A nanobody against an imelysin-like domain-containing protein

The target is an imelysin-like domain-containing protein from Alphaproteobacteria.

Target sequence: MILAALVGLLLVSNASFDPQLTAPMGLAAIQPGTQMSRHQKTAVLRPLIRSANDCVARAVAANPRFHKHEDAGEVNELIVVAMDACIDAMRAMISAHDRLFGEGSGEAFFMGPYLDVLPATVNKLVNDTTE

Starting nanobody, numbered sequentially along the chain: QVQLVESGGGVVQAGGSLRLSCAASGSTFSLNIMAWYRQAPGNVRRLVAAILDPLGNTNYEDSVRGRFTISRDNAENTVSLQMNSLKPEDTAIYYCNVKLLLLRPSEERDSWGQGTQVTVSS

Computed backbone of the complex, before any changes:
């Protein structure tokens, strides 16, 4: 499984944080007295987003009703019951977002851009296991 | 603390329809599951339908799938259950439930309504 492609897809889906506006990562990360760039903040957040996505995908795949290559409707139903199992990963992502972008920003990010793409991301993760 | 008030129950003949409504107040919810449960006489309370806010994903008990539709009005913070093709077996007290998945310090995970009776006569 190629996790880099799925992480890249999620980052593109978070276009409100525009990963195409890049600064040299090393330079922006070491500017004392200057705020981190949006690109640098997104890069710090990326592993937490992946951890939350992986948690939901694992919970869906572990559900007895799950069958590989199910249509999107069945996976979307299983997400409803999977979310409770992944609250810790989601809180970690929200808290990090708050620290990087300001208080309250993590919930707004989570409830909007993150959730908008979560069903598609999970569908791909649970179905793209071998090639 | 979340307060839940159900309405819309009543008596209906088999094959008929009812629409239940549940108004939530007392808190604003970011990530939550709103659900309808039912309890027939002598039985345990069991899930009928759930909707994950704000994604809109739904989950249904197999016996109601295709007949019942859960929906949410985020502006009014209400959840509804449209019940079509009702059968005598659907007779129960129906309860609204909210499960908060991202709890704040003073919040409780589960809140329940008082219940509304649905009776389906043959």
């Amino acid at each position: 499984m190629i996790l880099a492609a799925l992480v890249g897809l999620l980052l593109v889906s978070n276009a409100s944080f525009d990963p195409q506006l890049t600064a040299p990562m090393g330079l922006a990360a070491i500017q004392p007295g200057t705020q981190m760039s949006r690109h640098q903040k997104t890069a710090v957040l990326r592993p937490l987003i992946r951890s939350a996505n992986d948690c939901v995908a694992r919970a869906v795949a572990a559900n007895p009703r799950f069958h590989k290559h199910e249509d999107a409707g069945e996976v979307n139903e299983l997400i409803v019951v999977a979310m409770d199992a992944c609250i810790d990963a989601m809180r970690a992502m929200i808290s990090a977002h708050d620290r990087l972008f300001g208080e309250g920003s993590g919930e707004a990010f989570f409830m909007g851009p993150y959730l908008d793409v979560l069903p598609a991301t999970v569908n791909k993760l649970v179905n793209d296991t071998t090639e | 603390q979340v307060q839940l008030v159900e309405s819309g129950g009543g008596v209906v003949q088999a094959g008929g329809s009812l629409r239940l409504s549940c108004a939530a107040s007392g808190s604003t919810f970011s990530l939550n599951i709103m659900a309808w449960y039912r309890q027939a006489p002598g039985n345990v309370r069991r899930l009928v339908a759930a909707i994950l806010d704000p994604l809109g994903n739904t989950n249904y008990e197999d016996s109601v799938r295709g007949r019942f539709t859960i929906s949410r009005d985020n502006a009014e913070n209400t959840v509804s259950l449209q019940m079509n093709s009702l059968k005598p077996e659907d007779t129960a007290i129906y309860y609204c439930n909210v499960k908060l998945l991202l709890l704040r310090p003073s919040e409780e995970r589960d809140s329940w309504g008082q219940g509304t009776q649905v009776t389906v006569s043959s």

All structures here, and all gains and losses in binding, come from computational prediction rather than measurement.

Step 1 makes two changes to the starting binder, S30R in CDR1 and L103H in CDR3. Ser30 hydrogen bonds to target Glu107, and Leu103 only grazes target Arg91. Predicted binding is improved, and the variant becomes the parent, the design on which further changes are made. Arg30 forms a salt bridge with Glu107, while His103 hydrogen bonds to Arg91. Both plausibly suit their charged partners better, but their contributions cannot be separated.

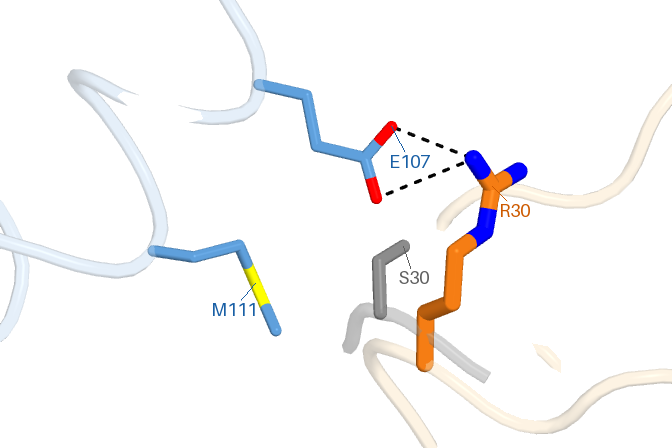
S30R beside target Glu107 and Met111, with the old side chain gray, the new one orange and target residues blue. These views use one predicted model apiece and draw its polar contacts as dashes; only those that persist from model to model count as bonds in the text.

Step 2 tries L101Y in CDR3, where Leu101 rests against Asp84 and Ile87 on a target helix. Predicted affinity is much lower, so the parent stays. The variant has no reliable placement on the target. A rigid ring with a polar hydroxyl may fit this spot less well than the smaller, aliphatic leucine.

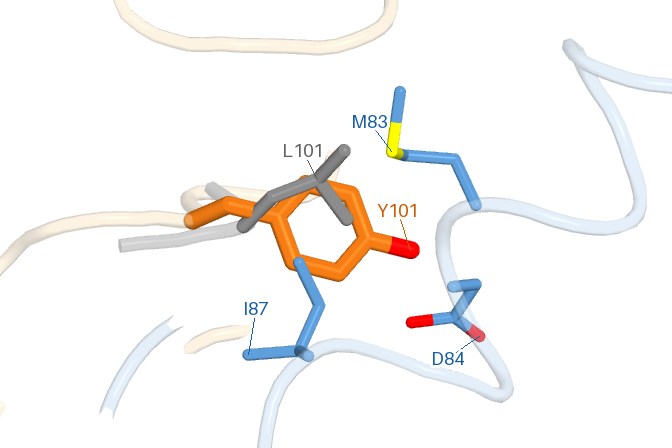
L101Y overlaid on the parent's pose, with target Met83, Asp84 and Ile87.

Step 3 combines L31N in CDR1 with L101A. Leu31 lies against target Phe110 and Met111, and Leu101 against target Asp84 and Ile87. The pair comes out far behind in the prediction and is dropped. No convincing complex emerges. Both changes remove hydrophobic surface, one by adding polarity and the other by shortening the side chain, so either could be responsible.

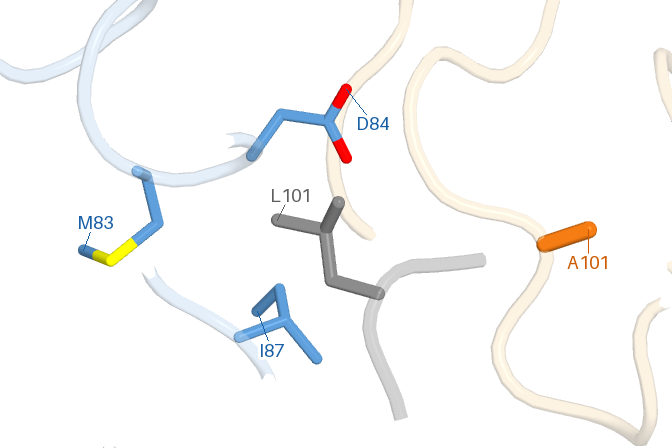
L101A superimposed on the parent's pose, near target Met83, Asp84 and Ile87.

Step 4 pairs L55N in CDR2 with L102G in CDR3. Leu55 touches target Leu115, while Leu102 touches target Ile94 and Phe110. The modelled interaction gets much weaker, and the parent is kept. The variant's position is uncertain. Lost nonpolar packing at either site is a likely cause, and glycine may also loosen CDR3.

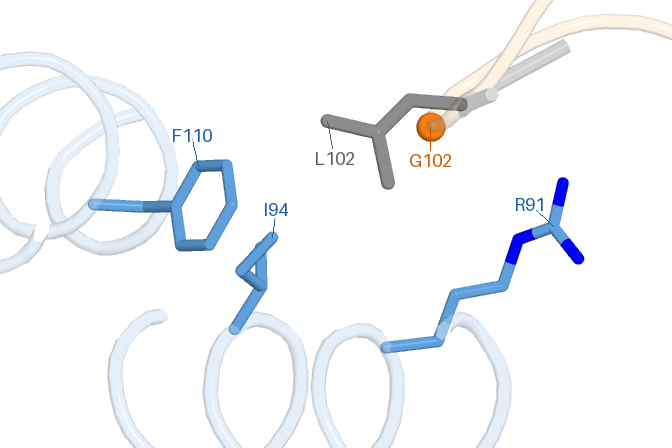
L102G laid onto the parent's pose, with target Arg91, Ile94 and Phe110.

Step 5 introduces P54A in CDR2 along with L101F. Pro54 sits against target Met111 and Leu115, and Leu101 against target Asp84 and Ile87. Predicted binding is sharply reduced, and neither change is retained. There is no dependable pose to inspect. Alanine gives up proline's backbone restraint, and phenylalanine adds a broad ring; either might disturb the fit.

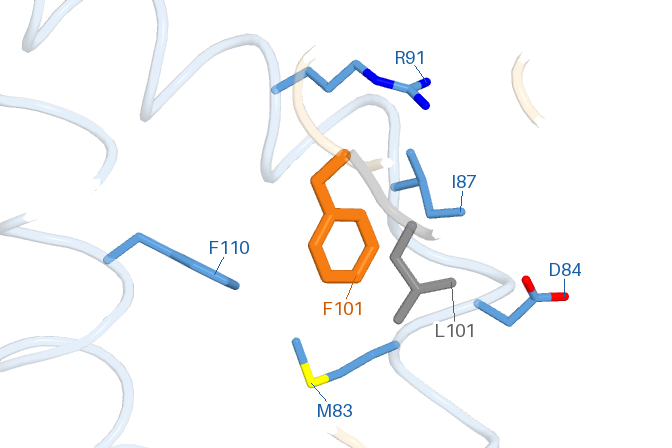
L101F among target Met83, Asp84, Ile87, Arg91 and Phe110.

Step 6 makes N59T in CDR2 together with L102Y. Asn59 hydrogen bonds to the backbone of target Glu77 and lies against that residue, Val80 and Val81. Leu102 contacts target Ile94 and Phe110. The variant falls well behind in the prediction and is set aside. It cannot be placed with confidence. Threonine's branching near the backbone or tyrosine's bulk could crowd the interface, but neither is tested alone.

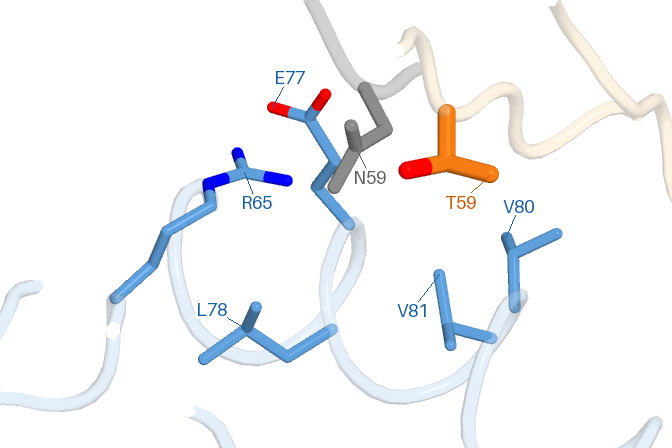
N59T with target Arg65, Glu77, Leu78, Val80 and Val81.

Step 7 tries N59G alone, removing the side chain that meets target Glu77, Val80 and Val81. Predicted affinity is much higher, and this variant becomes the parent. Gly59 makes only glancing contact with those residues, and the binder shifts. Binder Ile33 now packs against target Met83 and Ile87, and framework Tyr37 hydrogen bonds to target Asp84. In exchange, binder Leu52 leaves target Val80, and binder Pro54 and Leu55 leave target Leu115. The likely explanation is that asparagine, despite its hydrogen bond, stands in the way of a better overall seating.

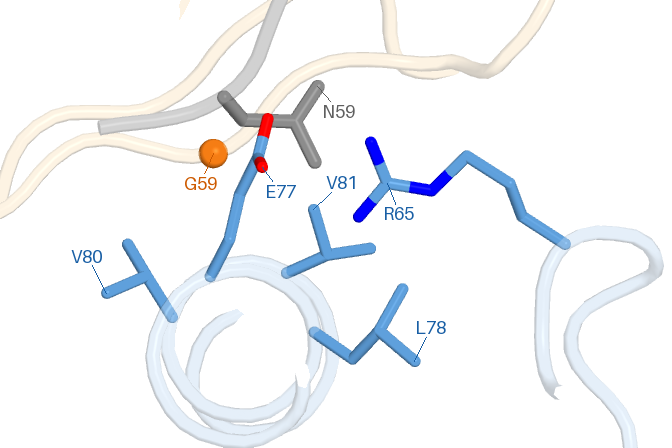
N59G with target Arg65, Glu77, Leu78, Val80 and Val81.

Step 8 makes I33T in CDR1. In the shifted pose, Ile33 lies across target Met83, Asp84 and Ile87. The modelled interaction gets far weaker, so isoleucine stays. The prediction settles on no clear arrangement. Threonine is also branched but is smaller and polar, which suggests that the methionine and isoleucine on this helix need a hydrophobic partner.

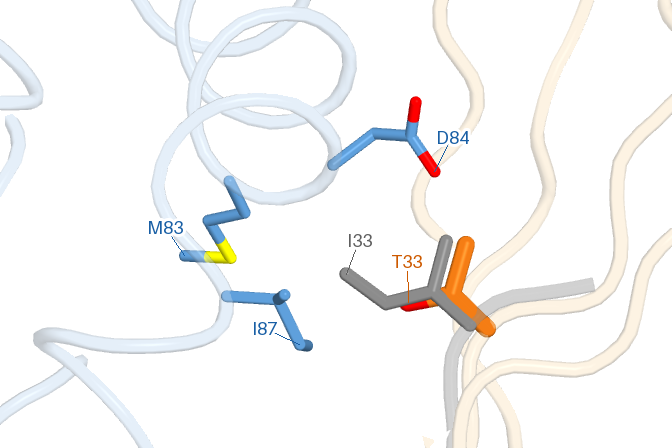
I33T overlaid on the parent's pose, beside target Met83, Asp84 and Ile87.

Step 9 tests L101F by itself, with Leu101 now nestled among target Ile87, Met90, Ile94 and Phe110. Predicted binding is greatly reduced, and the change is discarded. Phe101 reaches the same target residues, but binder Ile33 loses contact with target Ile87. The contacts explain little of so large a drop. Shape may matter as well as hydrophobicity, with a flat ring fitting less snugly than leucine.

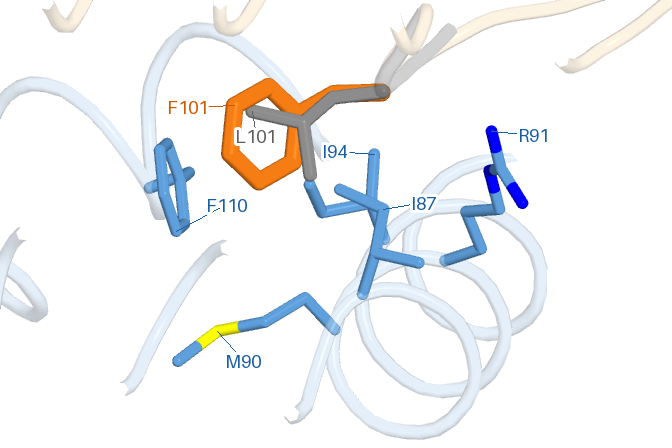
L101F among target Ile87, Met90, Arg91, Ile94 and Phe110.

Step 10 combines the reversion R30S with P105G in CDR3. Arg30 has a salt bridge to target Glu107, whereas Pro105 has no consistent contact with the target. The variant comes out ahead in the prediction and becomes the parent. Neither Ser30 nor Gly105 holds a lasting contact, and binder Ile33 loses its packing against target Ile87, so the contacts do not explain the gain. Glycine might let CDR3 relax, though neither change is isolated. The salt bridge, at least, appears dispensable.

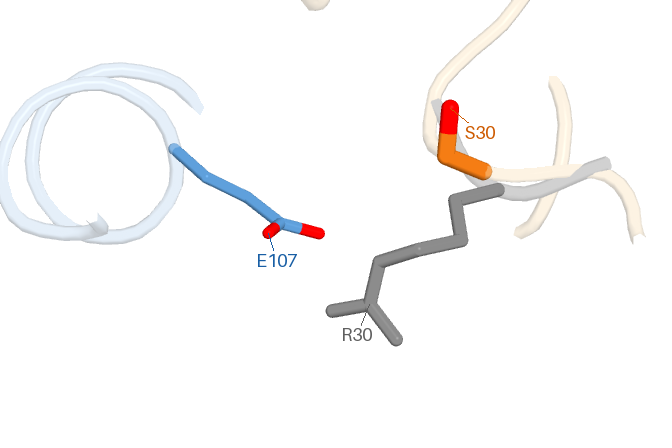
R30S beside target Glu107.

Step 11 pairs G59V with R109P in CDR3. Gly59 skims target Glu77, Val80 and Val81. Arg109 lies against target Arg91 and shares a backbone hydrogen bond with it, despite their like charges. Predicted affinity is far lower, and the parent is retained. No trustworthy pose results. Valine may take up space that the shifted binder needs, while proline, which lacks a backbone NH and restricts the chain, may disrupt the contact with Arg91.

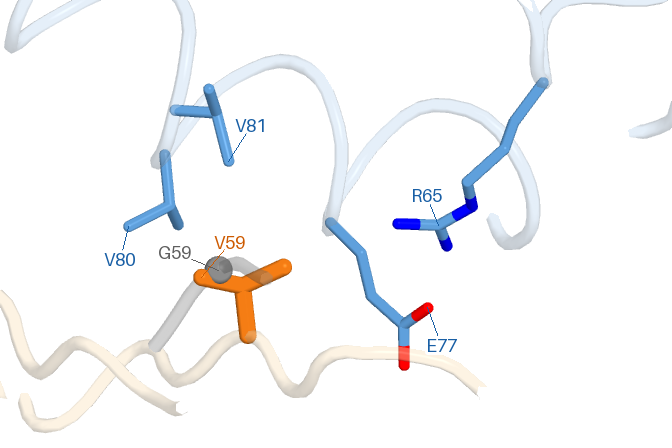
G59V with target Arg65, Glu77, Val80 and Val81.

Step 12 makes only G59L, at the glycine that brushes target Glu77, Val80 and Val81. This puts the variant far behind in the prediction, and glycine stays. The binder finds no well-defined position. Although leucine might seem a natural partner for the target's valines, the parent's pose probably leaves too little room for it.

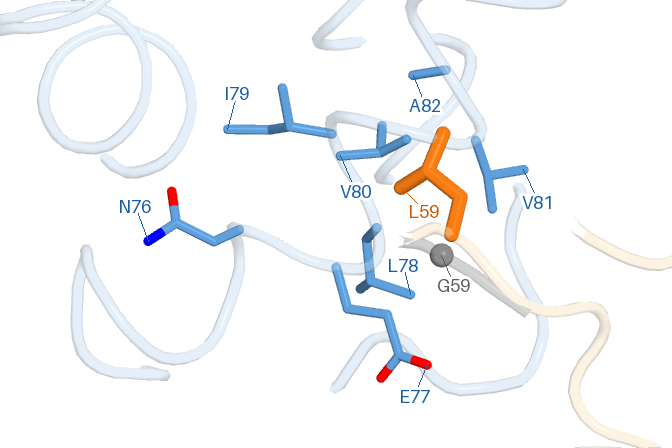
G59L laid onto the parent's pose, along target Asn76 through Ala82.

Step 13 combines G59L with L102P. Gly59 lightly touches target Glu77, Val80 and Val81, and Leu102 now rests on target Glu107. The modelled interaction weakens greatly, and both changes are dropped. The bound arrangement is unresolved. Since G59L causes a large loss on its own, this says little about proline at position 102.

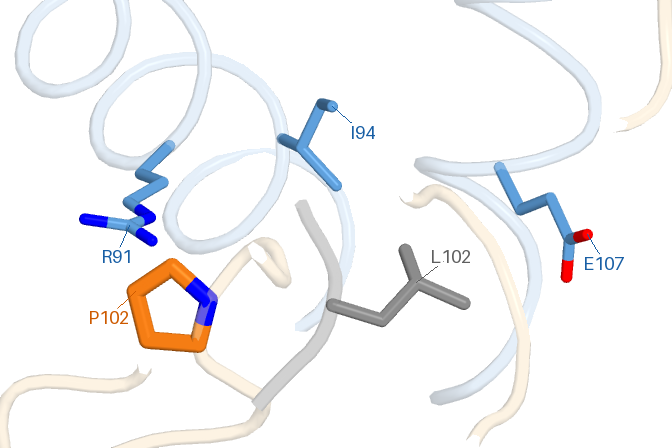
L102P overlaid on the parent's pose, near target Arg91, Ile94 and Glu107.

Step 14 joins G59L to L101Y, replacing the glycine near target Glu77, Val80 and Val81 and the leucine that contacts target Ile87, Met90, Ile94 and Phe110. Predicted binding is heavily reduced, so the parent stands. No reliable complex forms in the model. Each change has been unfavorable alone, and added bulk at both sites is a plausible cause.

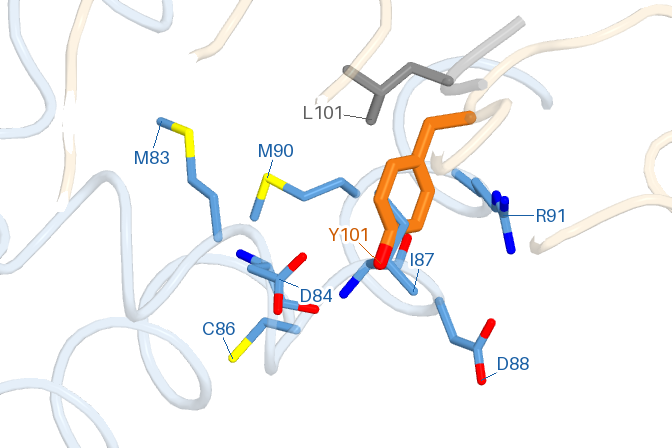
L101Y superimposed on the parent's pose, with target Met83, Asp84, Cys86, Ile87, Asp88, Met90 and Arg91.

Step 15 makes L101Y with the reversion H103L. Leu101 occupies the patch formed by target Ile87, Met90, Ile94 and Phe110, while His103 has no persistent target contact in this parent. Predicted affinity is much lower, and the pair is not kept. The binder shifts, with Tyr101 disengaging and Leu103 taking over its patch. Binder Leu52 gains target Val80 and Leu115, and binder Leu102 gains a backbone hydrogen bond to target Arg91. However, binder Leu31 loses target Phe110 and Met111, and binder Ile33 loses target Asp84. The patch seems to prefer leucine, but supplying it from another position apparently pulls CDR1 out of place.

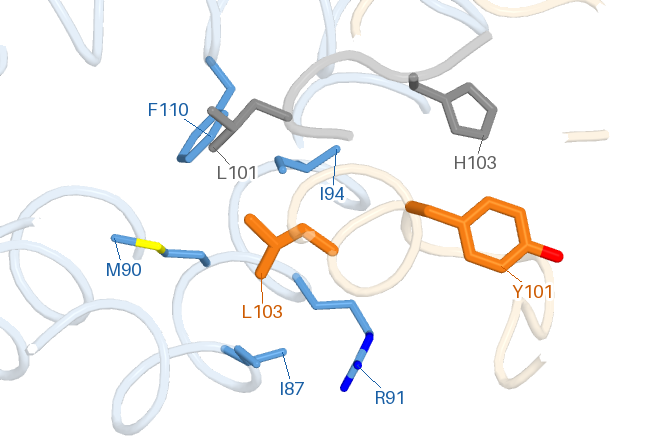
H103L and L101Y with the parent laid onto the variant's pose, showing target Ile87, Met90, Arg91, Ile94 and Phe110.

Step 16 tries K99N in CDR3. Lys99 forms a salt bridge with target Asp84 and lies against target Ile87. The modelled interaction gets much weaker, so lysine is kept. Asn99 still touches Ile87, but the salt bridge is gone and binder Leu101 loses target Ile94. New packing of binder Ile33 on target Ile87 and binder Leu55 on target Leu115 does not compensate. Lysine's charge and reach are probably what this site needs.

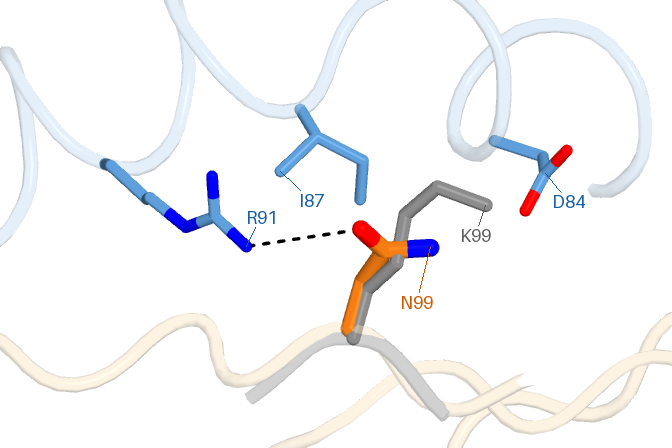
K99N beside target Asp84, Ile87 and Arg91.

Step 17 pairs G59L with H103L. Gly59 sits at the edge of contact with target Glu77, Val80 and Val81, and His103 has no regular partner on the target. The variant comes out far behind in the prediction and is dropped. Leu59 packs against Glu77 and Val80, Leu103 grazes target Arg91, and the pose shifts. Binder Leu52 regains target Val80, and binder Pro54 and Leu55 regain target Leu115. Meanwhile binder Ile33 leaves target Met83 and Asp84, and binder Tyr37 loses its hydrogen bond to Asp84. This largely reverses step 7, suggesting that a side chain at position 59 blocks the preferred seating, though H103L may contribute.

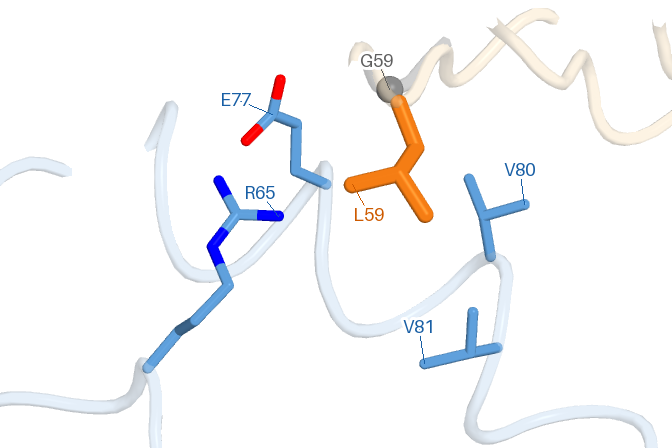
G59L with the parent laid onto the variant's pose, showing target Arg65, Glu77, Val80 and Val81.

Step 18 makes K99Y, replacing the lysine that pairs with target Asp84 and leans on target Ile87. Predicted binding is much reduced, and the parent remains. The variant has no credible bound pose. A large aromatic residue thus fails to replace lysine, as does the small polar asparagine, which points to the lost positive charge as the common cause.

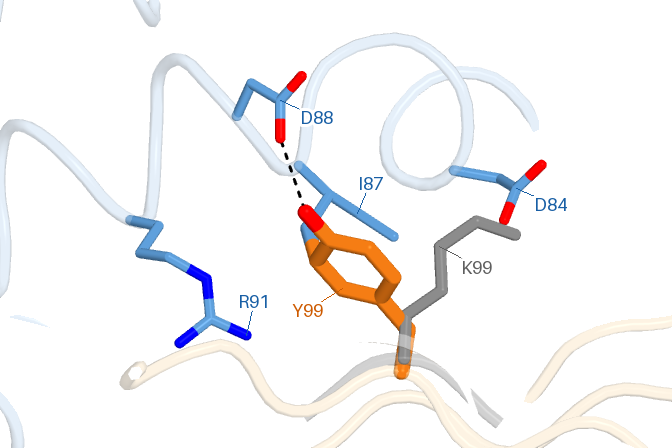
K99Y beside target Asp84, Ile87, Asp88 and Arg91.

The best design overall is the one from step 10, which carries N59G, L103H and P105G, with position 30 back at serine. Its predicted affinity is much higher than that of the starting nanobody, and its interface is modelled with confidence.

Final sequence: QVQLVESGGGVVQAGGSLRLSCAASGSTFSLNIMAWYRQAPGNVRRLVAAILDPLGNTGYEDSVRGRFTISRDNAENTVSLQMNSLKPEDTAIYYCNVKLLLHRGSEERDSWGQGTQVTVSS

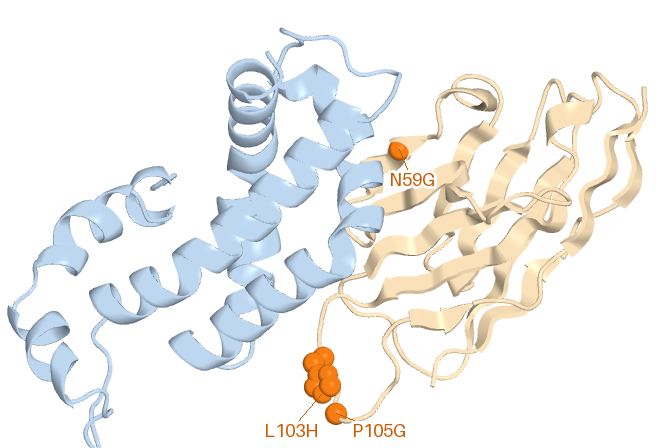
The whole final complex, with the target pale blue, the binder pale orange and the side chains that differ from the start as orange spheres.

Against this target, the predictions favor aliphatic side chains on the exposed hydrophobic faces of the helices. Binder Leu101 covers target Ile87, Met90, Ile94 and Phe110, and binder Ile33 sits against target Met83 and Asp84; single changes support both choices. Binder Leu31, Pro54 and Leu55 gather around target Met111, with Leu31 also reaching Phe110, and binder Leu102 rests on target Glu107. These are only changed in pairs, so their individual importance is less certain.

The predictions also favor a long, positive side chain at binder position 99 to pair with target Asp84, which also hydrogen bonds to binder Tyr37. Around this core, binder Leu100 and Arg109 make backbone hydrogen bonds with target Arg91. The framework adds contacts that no step tests: binder Leu47 with target Val81, binder Tyr60 and Asp62 with target Arg65, and the binder's own Arg65 with target Glu77.

Binder position 59 does best as glycine, apparently because leaving room near target Glu77, Val80 and Val81 lets the rest of the interface settle. The case for binder His103 and Gly105 is weaker, since neither is isolated or in steady contact in the final complex. What the predictions most clearly disfavor is bulk at binder position 59, an aromatic ring at 101, a smaller polar residue at 33 and loss of the positive charge at 99.